Biochemist: The target is an alpha/beta hydrolase family protein from Alphaproteobacteria.

Target sequence: FKAAATQKPVINWTSEVLTTDGYNFMAAYWFGKMPWEDPQGYWARSPLSLVGNVKTPTLVVVGEDDHRTPPSEAEQYYDALALRGVPTALIRVPGASHHGLAERPSQSAAKARAILAWFDRFK

Starting minibinder sequence: MALFYIKQSNTDNGEPYIYEITLSGDEVIIKNKKTGEEYRLKNDEKLSKVFKELFKGKVPPEEVIIIVD

Predicted complex (target, then binder):
């Protein structure tokens, strides 16, 4: 791929489980252990563990009011890619929750245009 | 309320570009948060062009409106 766009990402399972409003079912069902009980298991399943292999220019989008996949996940991905010199951008969407990433029509239209412009930049 | 906050990596010198995009009436307002410069575009049909220029590290110069408080 020449470019990527990701919305509402989970990047670091340890930080996700400890900051999400869904922490109970994630710890119980997906891992069966708390992050401090199996730090290597959480790491191995985290997309962050593979960030060293990512070279694709990446746009990251997240709602500022997302309590399921909080903005800190998107920020970790942005910073990891930026530190590796990969072209990346982070769009934070004010007022947007997990289920309504572009809750206002103006935000929905603008988000679509931003994503298309990102892909156009790297075509 | 802002439409978006945008942070963009700068592979040339490491300092990111930081923009705030706002809709105000029929204008799109782009604020460069590092310099305080504001750019105003009349009508949102140009928003795709704005994003293309932002992702290149540019804002169209012919549409620059500097707001002095």
């Amino acid at each position: 791929f020449k470019a990527a766009a990701t919305q509402k990402p989970v990047i670091n399972w340890t930080s996700e489980v400890l900051t999400t409003d869904g922490y109970n079912f994630m710890a119980a069902y997906w891992f069966g252990k708390m992050p401090w009980e199996d730090p290597q298991g959480y790491w191995a399943r985290s997309p962050l563990s593979l960030v060293g292999n990512v070279k694709t220019p990446t746009l990251v989008v997240v709602g500022e009011d997302d309590h399921r996949t909080p903005p800190s996940e998107a920020e970790q991905y942005y910073d990891a890619l930026a530190l590796r010199g990969v072209p990346t951008a982070l769009i934070r969407v004010p007022g947007a929750s997990h289920h309504g990433l572009a809750e206002r029509p103006s935000q929905s239209a603008a988000k679509a245009r931003a994503i298309l412009a990102w892909f156009d930049r790297f075509k | 309320m802002a439409l978006f906050y945008i942070k963009q990596s700068n592979t040339d010198n490491g300092e990111p570009y930081i923009y705030e995009i706002t809709l105000s009436g029929d204008e799109v307002i782009i604020k460069n948060k590092k310099t305080g410069e504001e750019y105003r575009l009349k009508n949102d049909e140009k928003l795709s062009k704005v994003f293309k220029e932002l992702f290149k590290g540019k804002v169209p110069p012919e549409e620059v409106i500097i707001i002095v408080d």

Structural biologist: None of these binders has been made or tested, so all structures and binding effects are predictions.

Biochemist: With the starting binder as the reference, what does Y5->L/L23->P/F51->V/K52->Y do?

Structural biologist: It is predicted to bind worse. On the binder's first strand, leucine 5 keeps the backbone pairing with target R92 but loses tyrosine's contacts with E64 and P94. In the binder's helix, V51 no longer reaches target R113, and Y52 trades a salt bridge to target D120 for a hydrogen bond. Proline may also disturb the second strand.

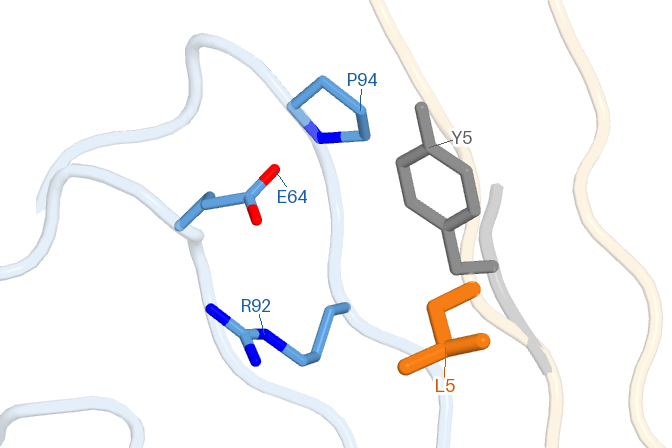
Y5->L near target E64, R92 and P94, with the old side chain gray, the new one orange and target residues blue. In every panel, a dashed line is a polar contact in that particular model; the text goes by what most predictions agree on, which may be fewer bonds.

Biochemist: What about K7->F/K56->Q?

Structural biologist: Predicted binding is greatly reduced, and the binder cannot be placed reliably. In the reference, K7 lies against target Y78 and pairs its backbone with L90, while K56 only grazes target R121. That makes position 7 the likelier cause.

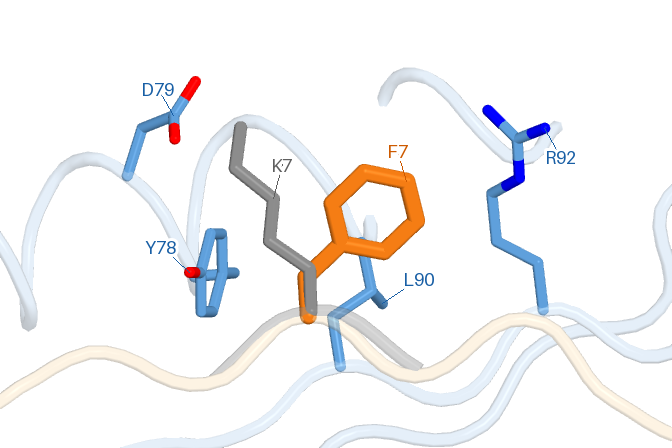
K7->F with target Y78, D79, L90 and R92.

Biochemist: And A2->S/L3->V/S9->N?

Structural biologist: The predicted effect is negative. Binder L3 lies along target S106, Q107 and A110, with a backbone hydrogen bond to Q107; valine gives these up for P94. S2 bonds to target S106 in place of R104. N9 keeps serine's contacts and adds a bond to target V86, so the trouble may lie near the N-terminus.

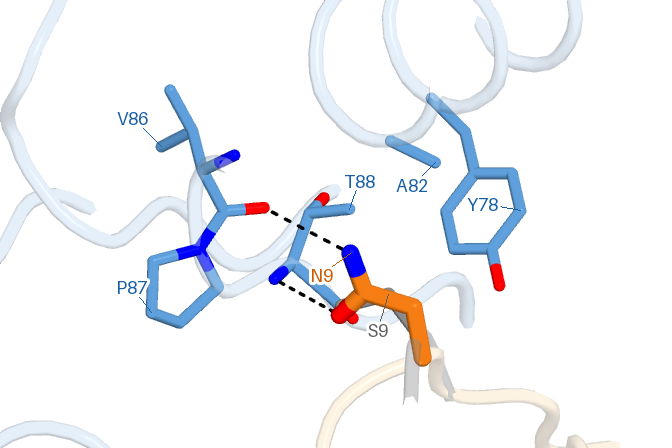
S9->N with target Y78, A82, V86, P87 and T88.

Biochemist: How does A2->F/K7->L fare?

Structural biologist: It is predicted to bind much worse, with no dependable placement. Binder A2 uses its backbone to bond to target R104, and a ring there could be awkward. But this design also replaces K7 with an uncharged side chain, a possible common cause.

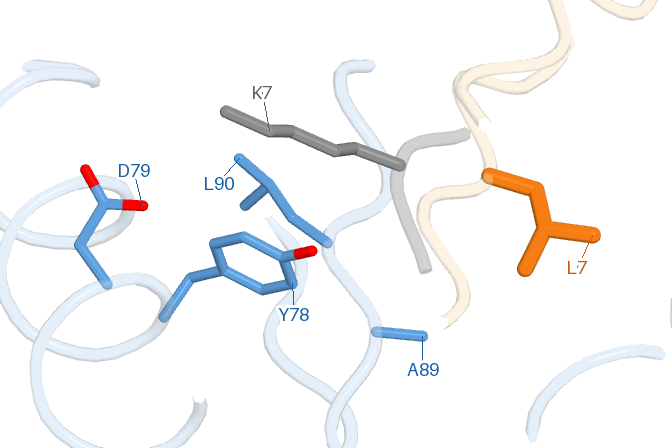
K7->L, laid onto the earlier design's pose, with target Y78, D79, A89 and L90.

Biochemist: Next, K7->N/L47->K/F51->V/F55->L?

Structural biologist: This is computed to be strongly unfavorable, and the complex is uncertain. Binder L47, F51 and F55 form a hydrophobic helix face covering target A110, A114, A117 and W118. Charging one and shrinking the others probably weakens that cover, though K7 is lost too.

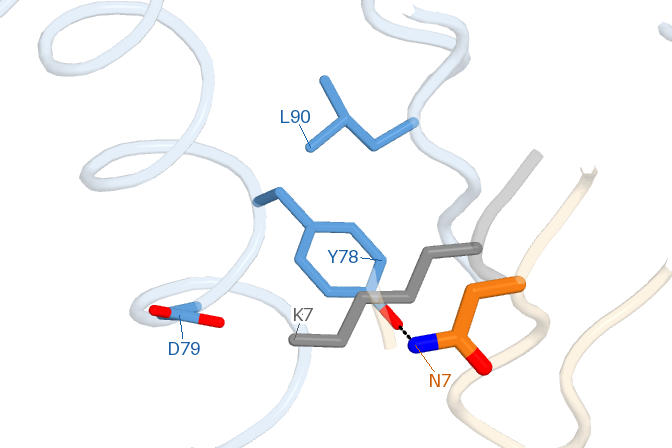
K7->N with target Y78, D79 and L90.

Biochemist: What happens with Y5->R/Q8->I?

Structural biologist: Predicted binding is improved, and this becomes the reference. Binder R5 keeps tyrosine's contacts with target E64, R92 and P94 and adds a salt bridge to E64, albeit close to the like charge of R92. I8 only brushes the target, where glutamine rested against A89, but isoleucine generally suits a strand. Either substitution could contribute.

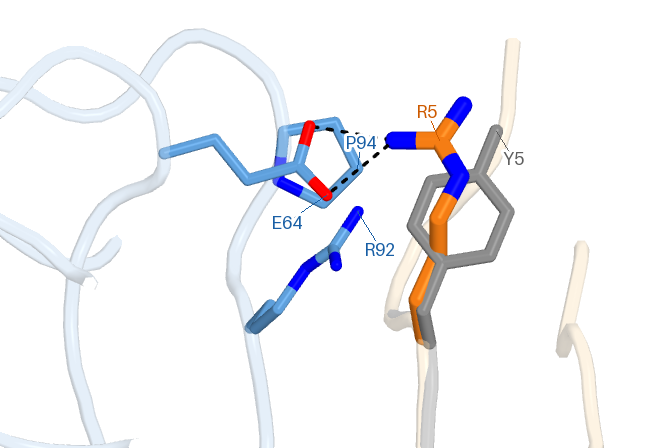
Y5->R with target E64, R92 and P94.

Biochemist: From there, L3->I/F4->L/R5->Y?

Structural biologist: It is predicted to bind better and takes over as the reference. Binder L4 fills the same site as phenylalanine, among target I91, V93, A110 and K111. I3 keeps the bond to Q107. Restoring Y5 removes both the E64 salt bridge and the possible repulsion from R92. Elsewhere, binder D44 gains a salt bridge to target R113. No single substitution can take the credit.

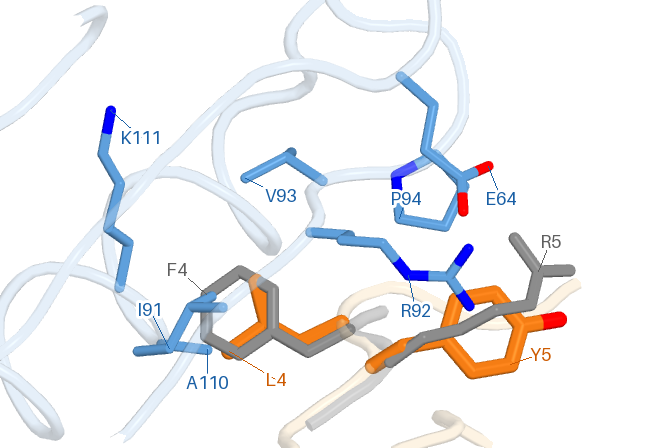
F4->L and R5->Y with target E64, I91, R92, V93, P94, A110 and K111.

Biochemist: And I6->M/E27->S/S48->P/V68->S?

Structural biologist: The predicted effect is positive, so this is the new reference. Binder M6 contacts target I91 as isoleucine did. P48 rests against target R113, replacing serine's hydrogen bond to that residue's backbone, and binder A2 regains its bond to R104. Positions 27 and 68 make no lasting target contact. Proline may steady the start of the binder's helix, but the contacts offer no clear explanation.

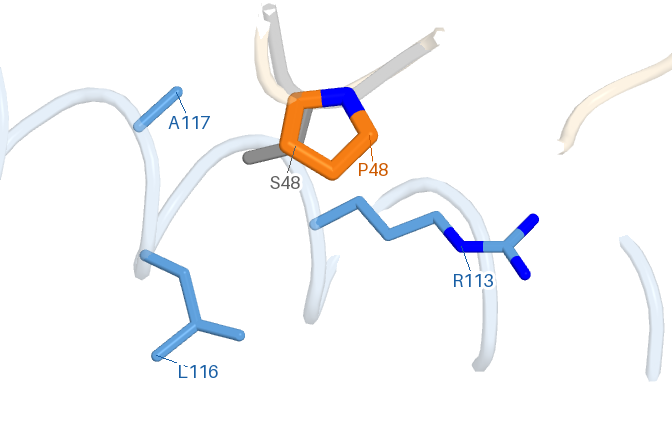
S48->P with target R113, L116 and A117.

Biochemist: What does A2->W/L23->S/K52->Y do?

Structural biologist: It is predicted to diminish binding sharply. Binder W2 settles against target S106, Q107 and A110, while I3 loses its hold on Q107, suggesting that the large ring displaces its neighbor. Y52 still touches target D120 and R121 but cannot form lysine's salt bridge. Position 23 loses only a marginal contact.

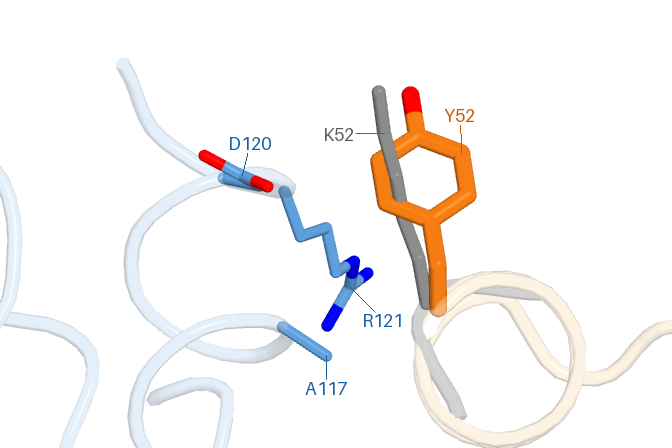
K52->Y with target A117, D120 and R121.

Biochemist: How about K7->R/F51->Y/F55->H/K56->Q?

Structural biologist: Predicted binding falls steeply. Binder R7 keeps the strand pairing and gains a salt bridge to target E75, though it approaches the positive R92. In the helix, H55 loses phenylalanine's contacts with target A89, A114 and A117, Y51 leaves R113, and Q56 leaves R121. More polar rings probably suit this alanine-rich surface poorly, so arginine may not be at fault.

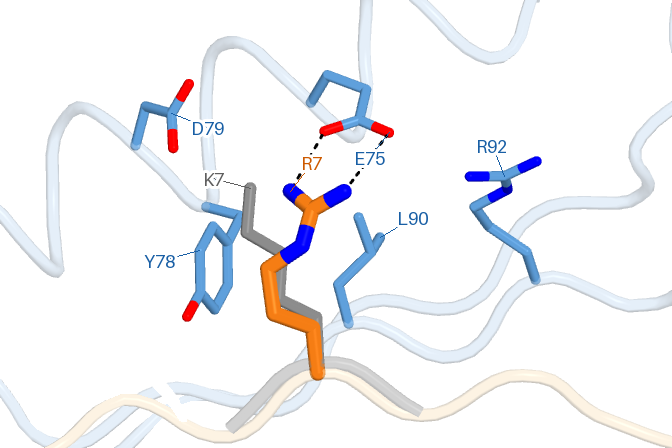
K7->R with target E75, Y78, D79, L90 and R92.

Biochemist: And M1->F/L4->M/S9->A/P48->E?

Structural biologist: That is computed to be unfavorable. Binder M4 loses leucine's contact with target V93, and A9 lacks the hydroxyl that bonds to the backbone of target T88. F1 gains contact with R104, and E48 with L116 and A117, but these apparently do not compensate.

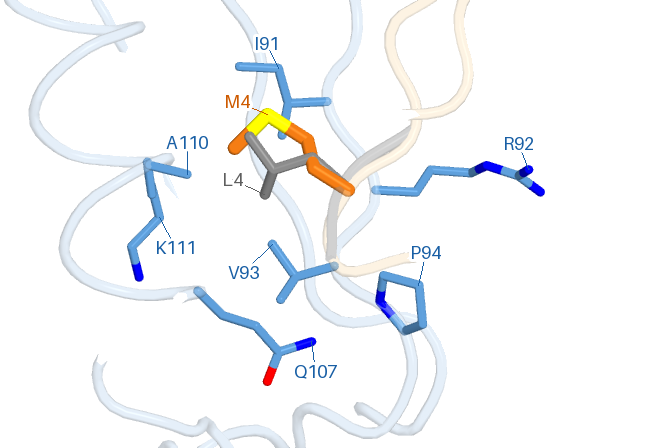
L4->M with target I91, R92, V93, P94, Q107, A110 and K111.

Biochemist: What about L4->T/K7->Y?

Structural biologist: The predicted effect is strongly negative, and no reliable binding arrangement emerges. Threonine is smaller and more polar than leucine, so it probably underfills the site at target I91 and V93. Binder K7 is also replaced, which leaves the blame unresolved.

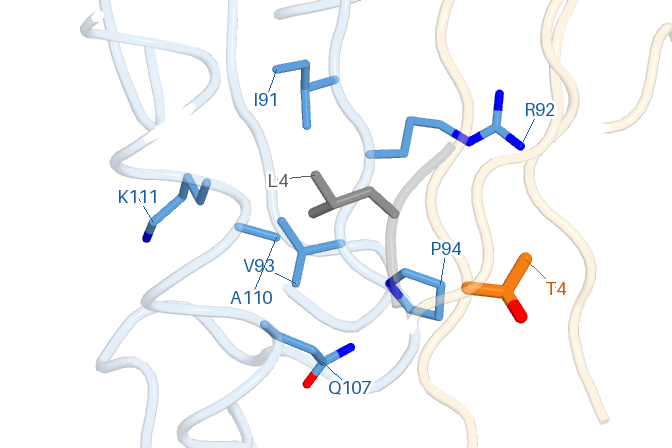
L4->T, laid onto the earlier design's pose, with target I91, R92, V93, P94, Q107, A110 and K111.

Biochemist: Then L4->Y/D44->E?

Structural biologist: It is predicted to bind far worse. Binder Y4 keeps leucine's contacts and adds hydrogen bonds to the target backbone at Q107 and K111. However, binder A2, I3 and Y5 all lose interactions, as though the longer side chain shifts the strand. In a binder loop, E44 only skims target R113, losing aspartate's salt bridge and backbone bond despite having the same charge.

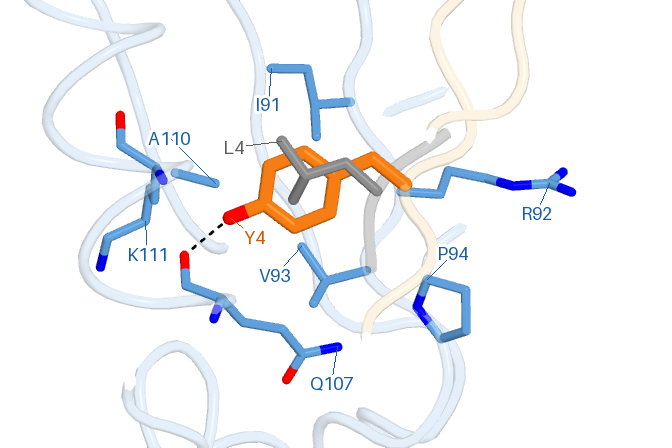
L4->Y with target I91, R92, V93, P94, Q107, A110 and K111.

Biochemist: How does M6->F/K7->L fare?

Structural biologist: Predicted binding is much reduced, and the binder's position is unresolved. A rigid ring might fit against target I91 less easily than methionine. Still, leucine at binder position 7 has already accompanied a similar result, so that is the stronger suspect.

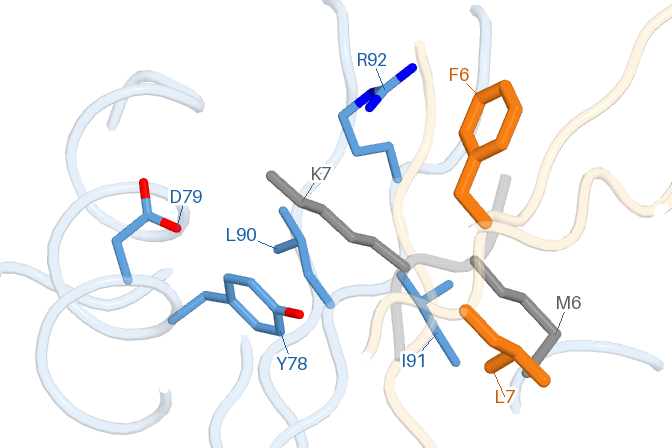
K7->L and M6->F, laid onto the earlier design's pose, with target Y78, D79, L90, I91 and R92.

Biochemist: And I3->Q/L23->F/P48->K?

Structural biologist: This is predicted to diminish binding. Binder Q3 adds a hydrogen bond to target R104, F23 spreads over S106, Q107 and A110, and K48 reaches L116 and A117. Meanwhile, binder L4 loses target I91 and K111. The new peripheral contacts may come at the expense of a more valuable central one.

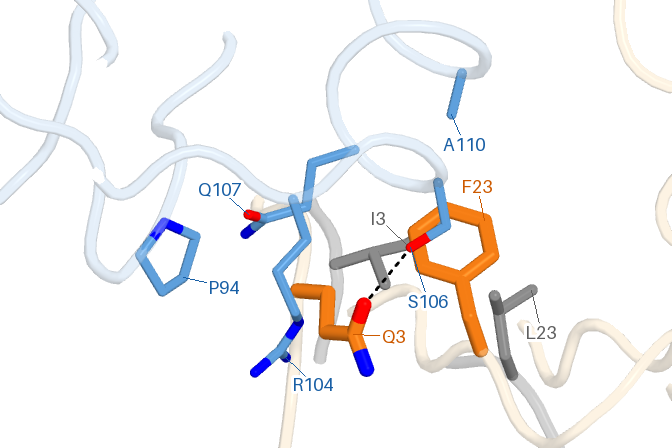
I3->Q and L23->F with target P94, R104, S106, Q107 and A110.

Biochemist: What happens with I3->N/Y5->E?

Structural biologist: It is computed to be highly unfavorable. Binder N3 preserves the Q107 contacts. E5 keeps the backbone pairing with target R92, but loses tyrosine's packing and puts a negative charge beside target E64. Repulsion and lost packing are plausible causes.

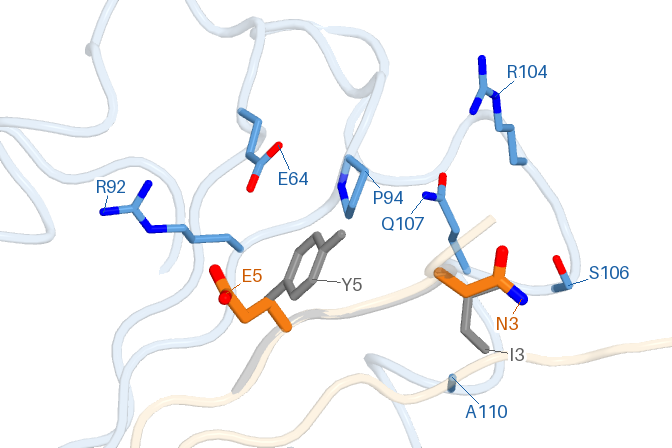
Y5->E and I3->N with target E64, R92, P94, R104, S106, Q107 and A110.

Biochemist: What about L4->F/Y5->N?

Structural biologist: The design is predicted to bind much worse. Binder F4, as in the starting sequence, touches the same residues as leucine. N5 hydrogen-bonds to target E64 but no longer reaches P94, suggesting that a short polar side chain cannot replace the ring's broad contact.

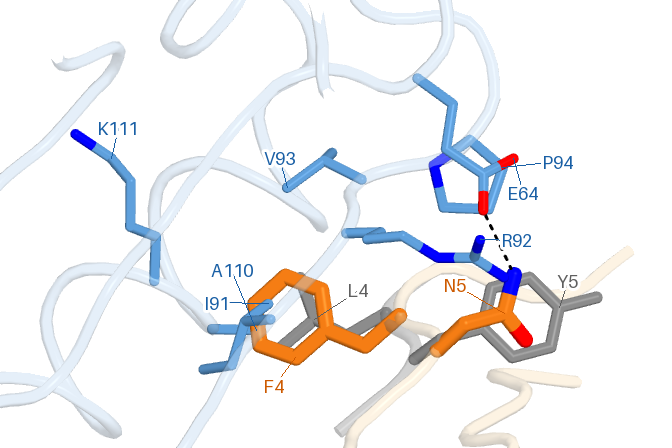
L4->F and Y5->N with target E64, I91, R92, V93, P94, A110 and K111.

Biochemist: And Y5->F/D44->G?

Structural biologist: The predicted effect is negative. Binder F5 lacks only tyrosine's hydroxyl, yet loses contact with target E64 and P94. G44 keeps the backbone bond to target R113 but gives up the salt bridge and packing. Either loss could matter.

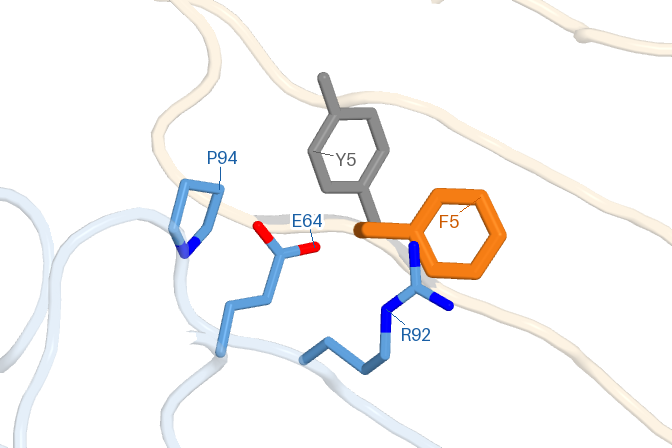
Y5->F with target E64, R92 and P94.

Biochemist: How about L4->N/K7->M/D44->S?

Structural biologist: Predicted binding drops greatly, with no trustworthy model of the complex. Binder N4 brings an amide to a largely hydrophobic site, M7 keeps roughly lysine's length without its charge, and S44 cannot form a salt bridge with target R113. Their effects cannot be separated.

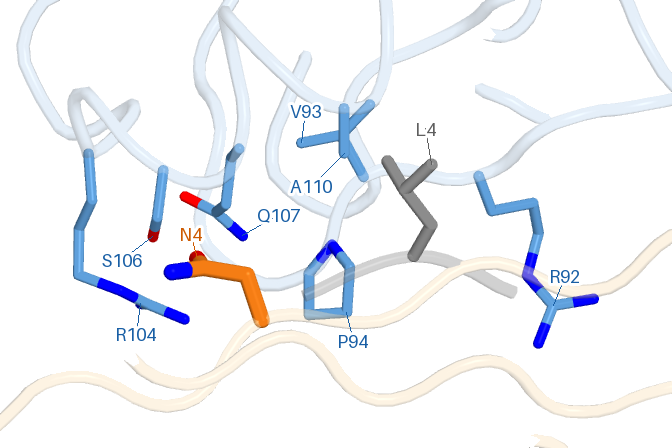
L4->N, laid onto the earlier design's pose, with target R92, V93, P94, R104, S106, Q107 and A110.

Biochemist: Which design is best overall?

Structural biologist: The one from I6->M/E27->S/S48->P/V68->S, which also carries L3->I/F4->L/Q8->I, with tyrosine back at position 5. It is predicted to bind far better than the start, and its modelled interface is confident.

Final sequence: MAILYMKISNTDNGEPYIYEITLSGDSVIIKNKKTGEEYRLKNDEKLPKVFKELFKGKVPPEEVIIISD

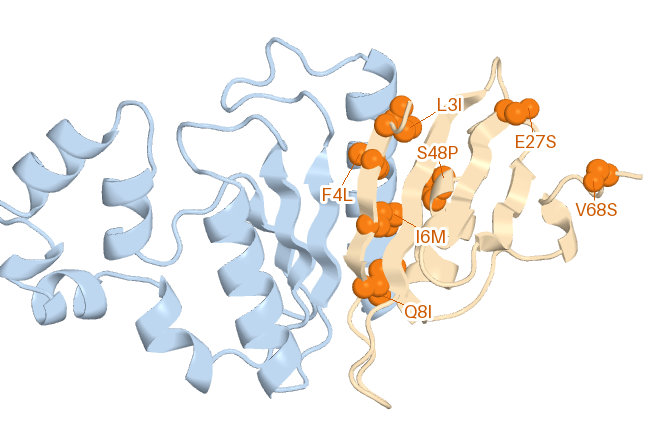
The final complex, with the target pale blue, the binder pale orange and side chains that differ from the start as orange spheres.

Biochemist: So what does this target want from a binder?

Structural biologist: The predictions favor a strand that pairs with target T88, L90 and R92, beside a helix covering the target's surface from R113 to R121. Because substitutions come in groups, individual preferences remain inferences.

On the binder's strand, they favor leucine at 4 against target I91 and V93, and a long side chain at 5, tyrosine or arginine, spanning E64, R92 and P94. Lysine at 7, beside target Y78, looks worth keeping: every design replacing it is predicted to bind far worse, and only the one with arginine retains a reliable placement. A small residue at 2, isoleucine at 3 and serine at 9 fit the hydrogen bonds at either end.

On the helix side, they favor phenylalanines at binder positions 51 and 55 over the target's alanines, flanked by D44 pairing with target R113 and K52 with target D120. They disfavor bulk at 2, polar residues at 4, short or acidic residues at 5, smaller or more polar residues on the hydrophobic helix face, and extra contacts that unseat the strand.